An exposed β-strand edge, flanked by a helix that mixes leucines with charged side chains, poses a double problem: a binder must satisfy backbone hydrogen bonds while covering nonpolar surface without stranding the nearby charges. The target here, a Restriction endonuclease type IV Mrr domain-containing protein from Roseiflexus, presented such a site.

Target sequence: MVKRSKPPDFERMAREAGYRITGIEQLRSNRWLLTLSDGNGRTVLVLAQARSLIGSADVQDLWELVRLRNPATGILLALDGSFSPTAHHTCAELRDQRLHLCTSLPSAAISAVEQSSANGAFASSR

Starting 66-residue minibinder: QRLYDKVELKEKEKLSDNLYAFQFYVYFKGKYYLRTIWVYEDNLGKVDTLFEKSAMTFVRLYLLRQ

In silico complex, binder last:
Amino acid sequence: MVKRSKPPDFERMAREAGYRITGIEQLRSNRWLLTLSDGNGRTVLVLAQARSLIGSADVQDLWELVRLRNPATGILLALDGSFSPTAHHTCAELRDQRLHLCTSLPSAAISAVEQSSANGAFASSR
Amino acid sequence: QRLYDKVELKEKEKLSDNLYAFQFYVYFKGKYYLRTIWVYEDNLGKVDTLFEKSAMTFVRLYLLRQ
């Protein structure tokens, strides 16, 4: 079944934001894990979720993935919906600067500039 | 620390010039689970590592949470 189906057009989505996509993994019918490269060899993990409301448990799942795989950046991406206040609260309380909650992929060029200019500074301006 | 018993490739299919779909089994506590990943050609040399990472993700997020 899934061997012939393709996920949502994540390749175009990543390319438009300036990333090279290197892998896609479907975790559930409405949830994918994307592995992106920003061109400097830095890995960006994206947990893409097609649900109307994304909550605290989804943030915890992203945090688990970030701790397991140690990317430069971990993004919880809301494809069709929004984040609950508890999702934002949980993200802030975890205090892991690799975590970001986004409704669209942030530009890779902006991330590269922040990395280049601040070496080790957290990217909290989203 | 590895949490699954083993992974086993079931099928590999080329979907386009630079994209492959792999189906593989994750064995955990006497059961097996079919997983699919899509891998771009420039990462084919890492595919065994990708199976292992996918298996760990699946076990950690879905099998141990019960």

Every structure and binding outcome described here was predicted by computation, not measured. Initially, the binder's third strand paired with target T22 and I24, and its helix lay against the target helix carrying D61 to R69. A script chose the swaps. Residues belong to the binder unless identified as the target's.

## Trial 1

L15I, Q23E and R60Y were tried together. L15 had grazed target K6, Q23 had grazed target V2 and K3, and R60 had formed a salt bridge with target E64. The variant ranked worse. I15 packed against target K6, E23 paired with target R4, and Y60 hydrogen-bonded to target E64 and touched target L68, which M56 no longer contacted. The new contacts may not have repaid those lost.

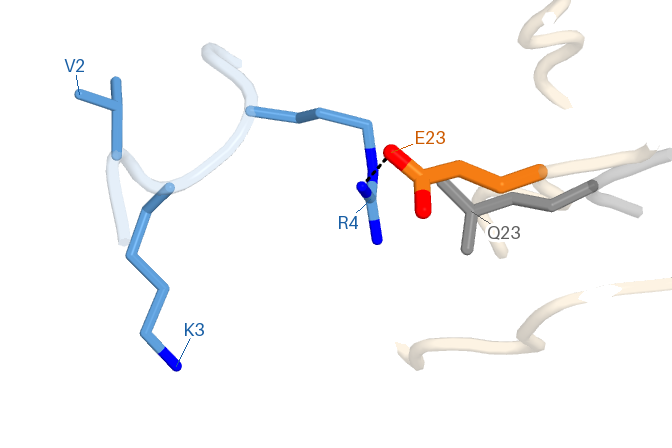
Q23E beside target V2, K3 and R4, with the old side chain gray, the new one orange and target residues blue. Dashes in these pictures mark polar contacts in a single prediction; only those that persist from model to model count as bonds in the text.

## Trial 2

Q23A and R60G removed a glancing contact with target V2 and K3 and the salt bridge to target E64. A large predicted loss followed. The binder could not be placed reliably, perhaps because glycine both removed an interface side chain and destabilized the helix.

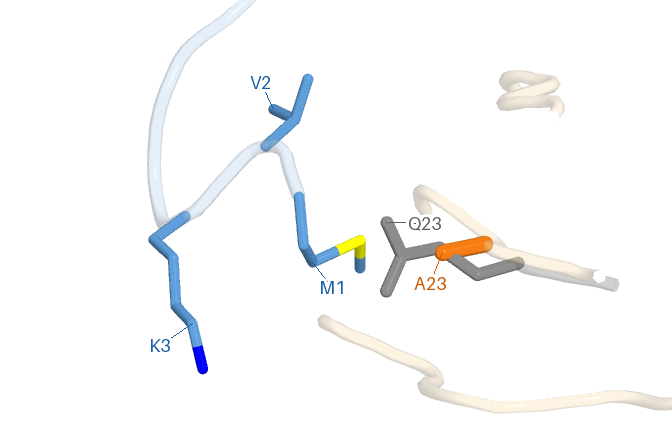
Q23A with target M1, V2 and K3.

## Trial 3

K53M replaced a lysine whose backbone bonded to target R69, and Y62R a ring that rested on target L27 and R28 and hydrogen-bonded to target R31. Predicted affinity decreased. M53 lay against target R69, while R62 bonded to the backbone of target L27 but sat near target R28, where like charges probably repelled.

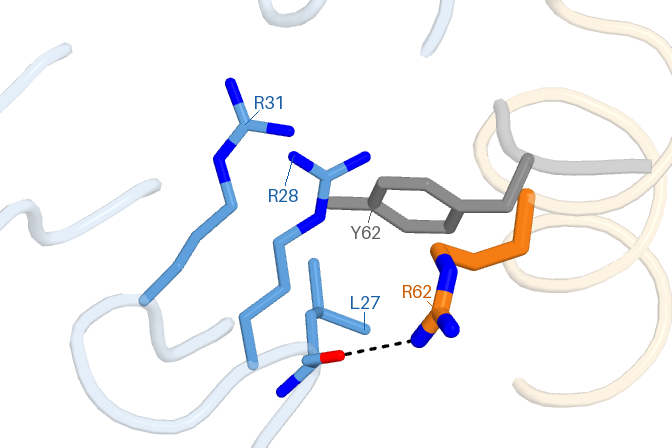
Y62R with target L27, R28 and R31.

## Trial 4

K53N, T57N and L61Y altered one helix face. K53 and T57 had bonded to target R69, T57 had touched target L65, and L61 had covered target D61, E64 and L65. By the model, the variant was far less likely to bind. No dependable complex emerged; tyrosine may have been too bulky at position 61.

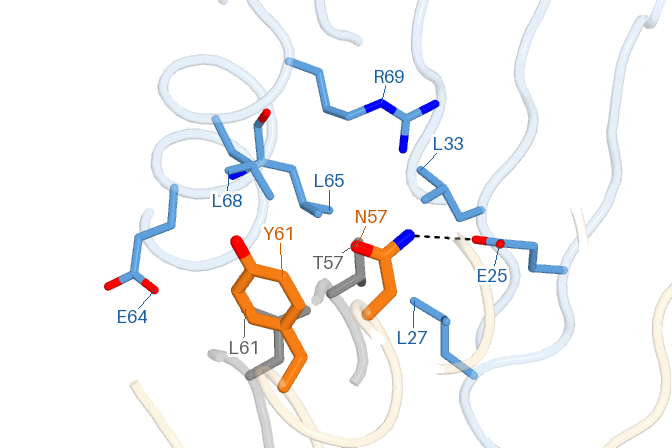
L61Y and T57N with target E25, L27, L33, E64, L65, L68 and R69.

## Trial 5

R60F and L61A replaced the salt bridge to target E64 and the leucine against target D61, E64 and L65. The pair ranked far worse. With no reliable structure, a cavity left by alanine was only a possible explanation.

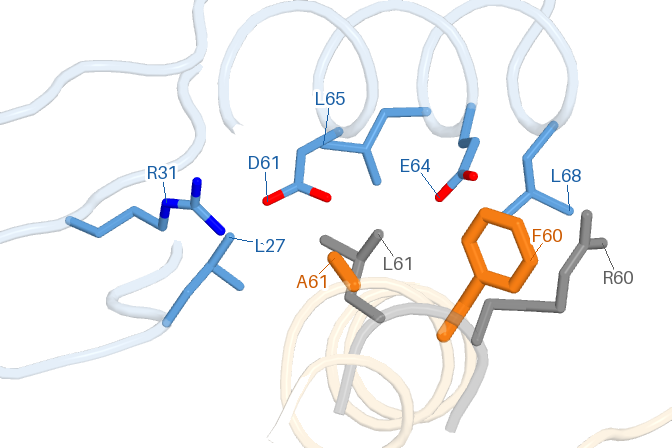
L61A and R60F with target D61, E64, L65 and L68 among the neighbors.

## Trial 6

F22Y, W38Y and T57L came next. F22 had no stable target contact, W38 lay across target P7, I24 and Q26, and T57 met target L65 and R69. Predicted affinity fell steeply. The binding mode was unresolved, though a smaller ring at 38 or a lost hydrogen bond at 57 could have contributed.

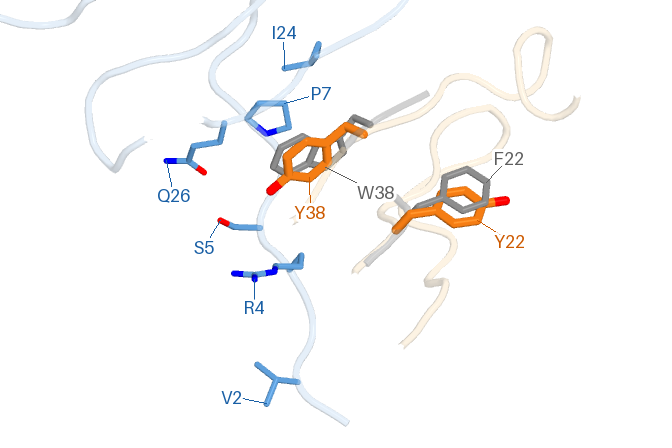
W38Y and F22Y with target V2, R4, S5, P7, I24 and Q26.

## Trial 7

S54A and T57N replaced a serine hydrogen-bonded to target E25 and a threonine that touched target L65 and bonded to target R69. The result was a large predicted gain, and both swaps entered the running best. A54 packed against target E25, while N57 took over hydrogen bonding to that glutamate and still touched target L65. T36 gained a backbone bond to target Q26, although K53 lost its bond to target R69. Moving the donor along the helix plausibly let the strands pair further, but neither swap was tested alone.

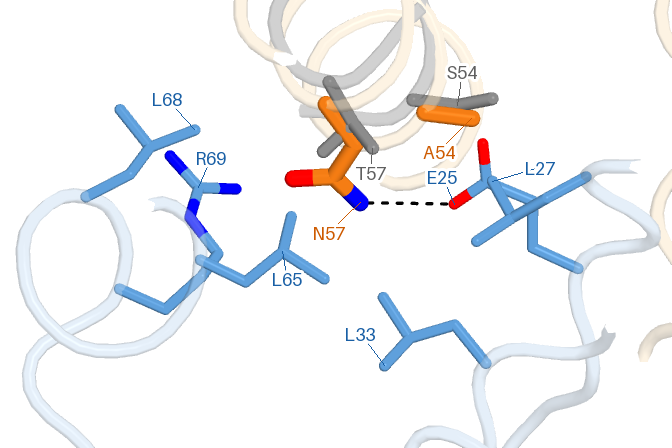
T57N and S54A with target E25, L27, L33, L65, L68 and R69.

## Trial 8

A54S and R60Q changed the alanine on target E25 and the arginine that bridged to target E64 and now lay on target L68. The design ranked far below the running best. The binder shifted: S54 bonded to target E25, Q60 touched target L68, and R35 traded its bonds to the backbone of target Q26 and L27 for a salt bridge with target E25. N43 also lost a bond to target T22, suggesting a disturbed strand edge.

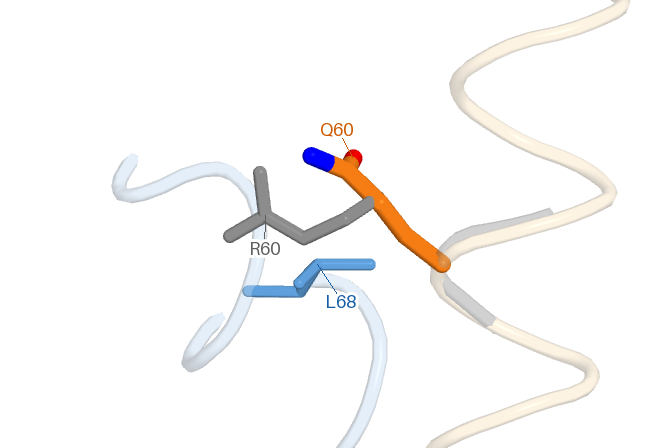
R60Q with target L68, the old binder superimposed on the new pose.

## Trial 9

E13R reversed a charge paired with target K3, and L61V shortened the side chain on target D61, E64 and L65. Binding became far less likely, by the model. No trustworthy placement was found. Charge repulsion and valine's shorter reach and poorer helix propensity were all plausible causes.

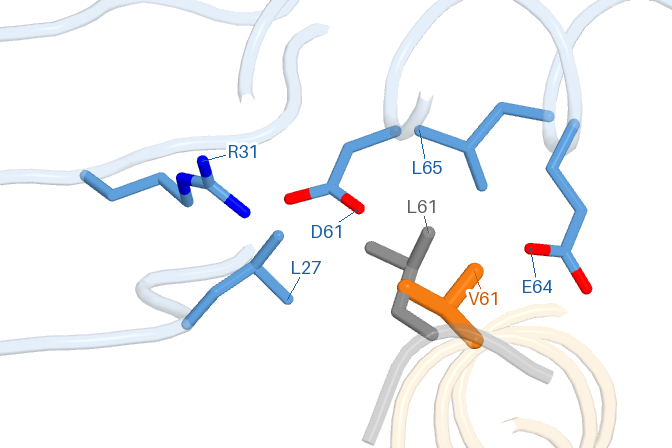
L61V with target L27, R31, D61, E64 and L65.

## Trial 10

A21R altered a position without steady target contact, and K53Q a lysine lying against the like-charged target R69. Predicted affinity increased, and this became the running best. Q53 hydrogen-bonded to target R69, while R21 found no lasting partner. Replacing repulsion with a hydrogen bond probably outweighed some lost packing at W38, Y40 and L61, although the swaps were not separated.

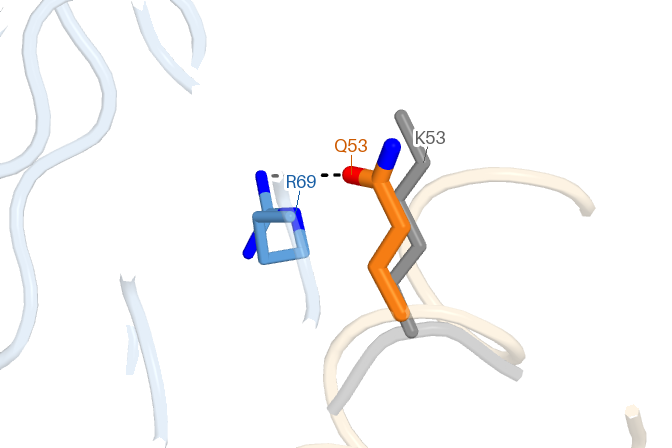
K53Q with target R69.

## Trial 11

M56N, F58Y and R60L were combined. M56 had rested on target L68, F58 had grazed target E25, and R60 had bridged to target E64 and touched target L68, close to target R67. The variant ranked better and was carried forward. L60 packed against target E64 and L68, whereas N56 and Y58 made only glancing contacts. Leucine may have preserved packing while relieving repulsion from target R67, but its share of the gain was unknown.

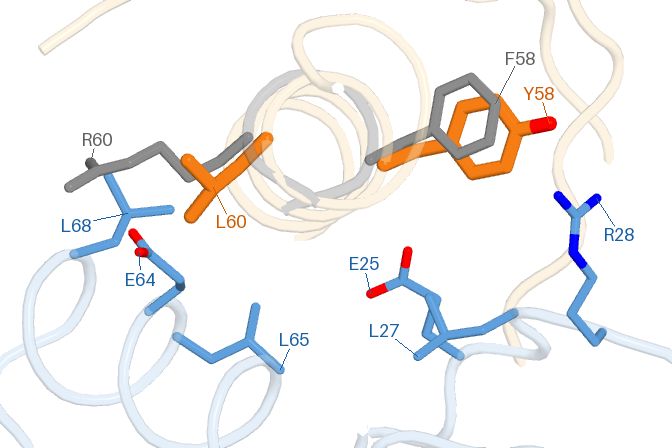
R60L and F58Y with target E25, L27, R28, E64, L65 and L68.

## Trial 12

Y27F, F28Y and A55G changed residues with no persistent target contacts. The predicted loss was large. No reliable complex was obtained, and contacts offered no explanation; the binder's own fold may have suffered.

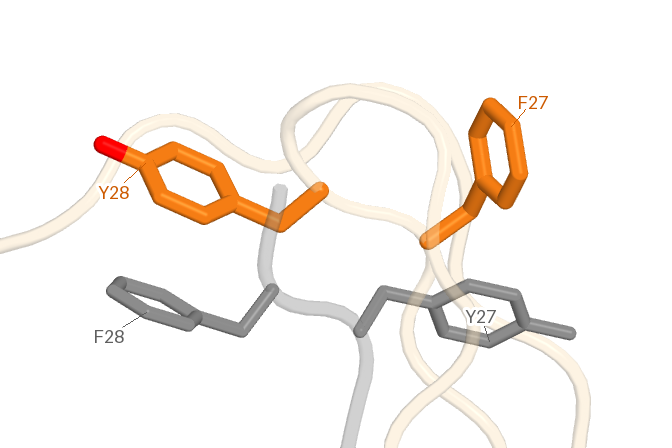
Y27F and F28Y superimposed on the earlier pose, with no target residue nearby.

## Trial 13

R21Q, N57S and L64K were introduced together. R21 had grazed target K3, N57 had bonded to target E25 and touched target L33 and L65, and L64 had no steady partner. Predicted affinity was essentially unchanged, so the running best stayed. Q21 touched target R4 and S57 bonded to target R69, possibly offsetting the lost asparagine contacts.

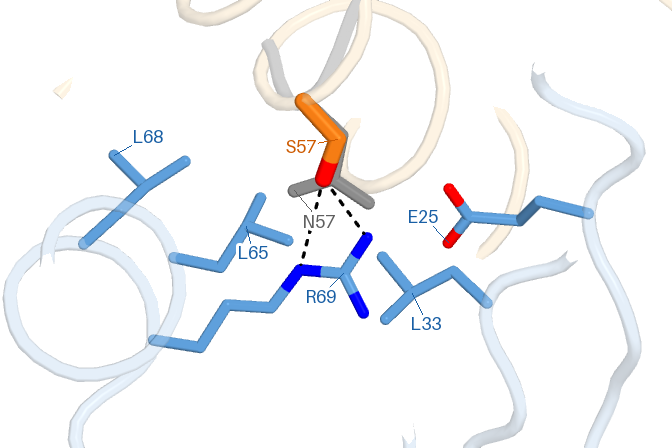
N57S with target E25, L33, L65, L68 and R69.

## Trial 14

E11D, A54P and L61V affected, respectively, a residue without steady target contact, the alanine on target E25 and the leucine on target D61 and L65. The combination ranked far worse. Its placement was uncertain. Proline probably disrupted the helix, and valine at 61 again accompanied a large predicted loss.

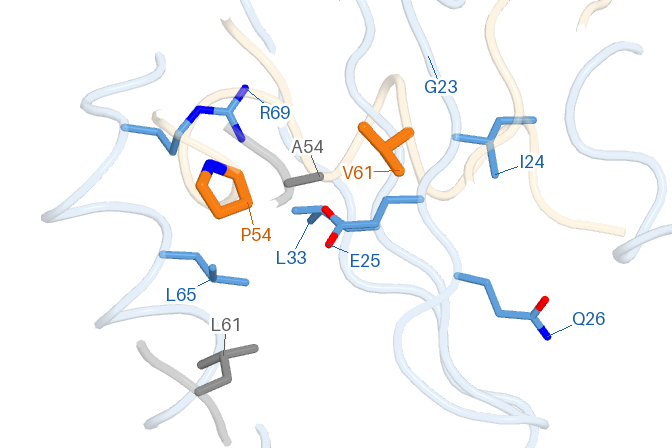
L61V and A54P superimposed on the earlier pose, with target residues including E25, L33, L65 and R69.

## Trial 15

Y32P and A55G replaced strand and helix residues that made no lasting contact with the target. Predicted affinity dropped sharply, and no convincing complex formed. Proline removes a backbone donor and glycine loosens helices, so damage to the fold seemed likely.

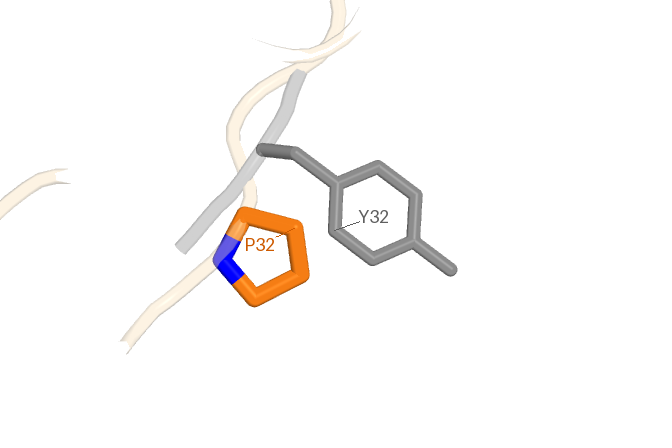
Y32P superimposed on the earlier pose, with no target residue nearby.

## Trial 16

D17E and F51M changed a loop and a helix position, neither in steady contact with the target. The variant ranked about level and was not kept. The new residues also lacked stable target contacts, and the fold apparently tolerated both.

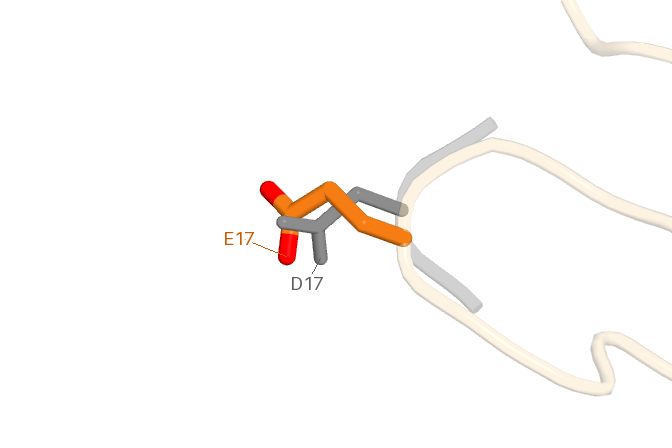
D17E, with no target residue close enough to draw.

## Trial 17

R35E replaced an arginine bonded to the backbone of target Q26 and L27, and N57G removed the side chain meeting target E25, L33 and L65. By the model, binding was much less likely. E35 and G57 only skimmed the target. Glutamate cannot donate hydrogen bonds to backbone carbonyls and glycine offers little packing, so either could have been responsible.

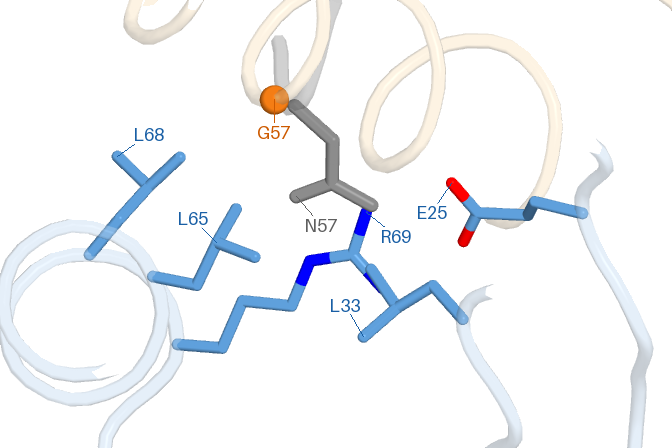
N57G with target E25, L33, L65, L68 and R69.

## Trial 18

Y40R and A54S replaced a tyrosine that bonded to target E11 and lay on target E11 and I21, and the alanine on target E25. A large predicted loss resulted. R40 formed a salt bridge with target E11 but no longer covered target I21. S54 bonded to target E25 and, as in trial 8, R35 lost its bond to target L27, hinting that serine disturbed this region.

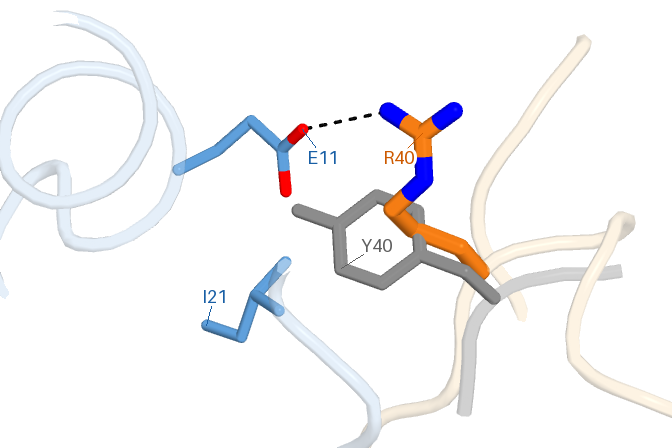
Y40R with target E11 and I21.

## Final design and target preferences

The overall best came from trial 11. It carried A21R, K53Q, S54A, M56N, T57N, F58Y and R60L, ranked far better than the start and had a confidently predicted interface.

Final sequence: QRLYDKVELKEKEKLSDNLYRFQFYVYFKGKYYLRTIWVYEDNLGKVDTLFEQAANNYVLLYLLRQ

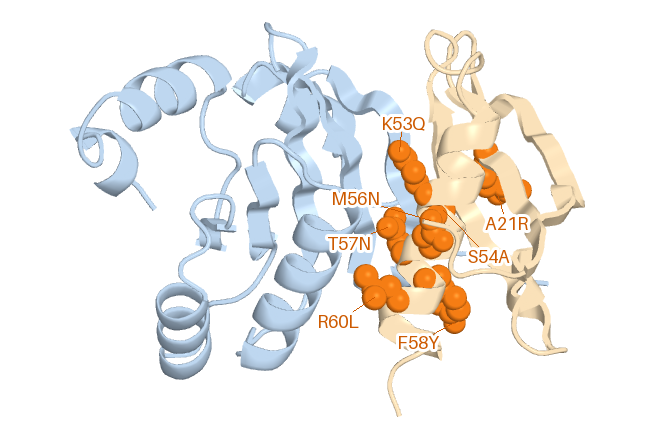
The final complex, with the target pale blue, the binder pale orange and side chains differing from the start as orange spheres.

The predictions favored a binder strand paired with target I24 and Q26, with arginine at 35 donating to the target backbone and aromatics at 38 and 40 covering target P7, I24 and I21. In the adjoining loop, D42 paired with target R20 and N43 bonded to the target backbone.

On the helix, they favored neutral glutamine at 53 beside target R69, alanine at 54 against target E25, and a small polar residue at 57, either asparagine or possibly serine. Leucines at 60 and 61 covered the target helix, tyrosine at 62 met target L27, R28 and R31, and nearby R65 paired with target D61.

The predictions disfavored variants with glycine or proline in the helix, replacements of L61, serine at 54 alongside N57, or positive charge beside target R28 or R69. Because every trial combined swaps, these preferences for individual positions remained inferences.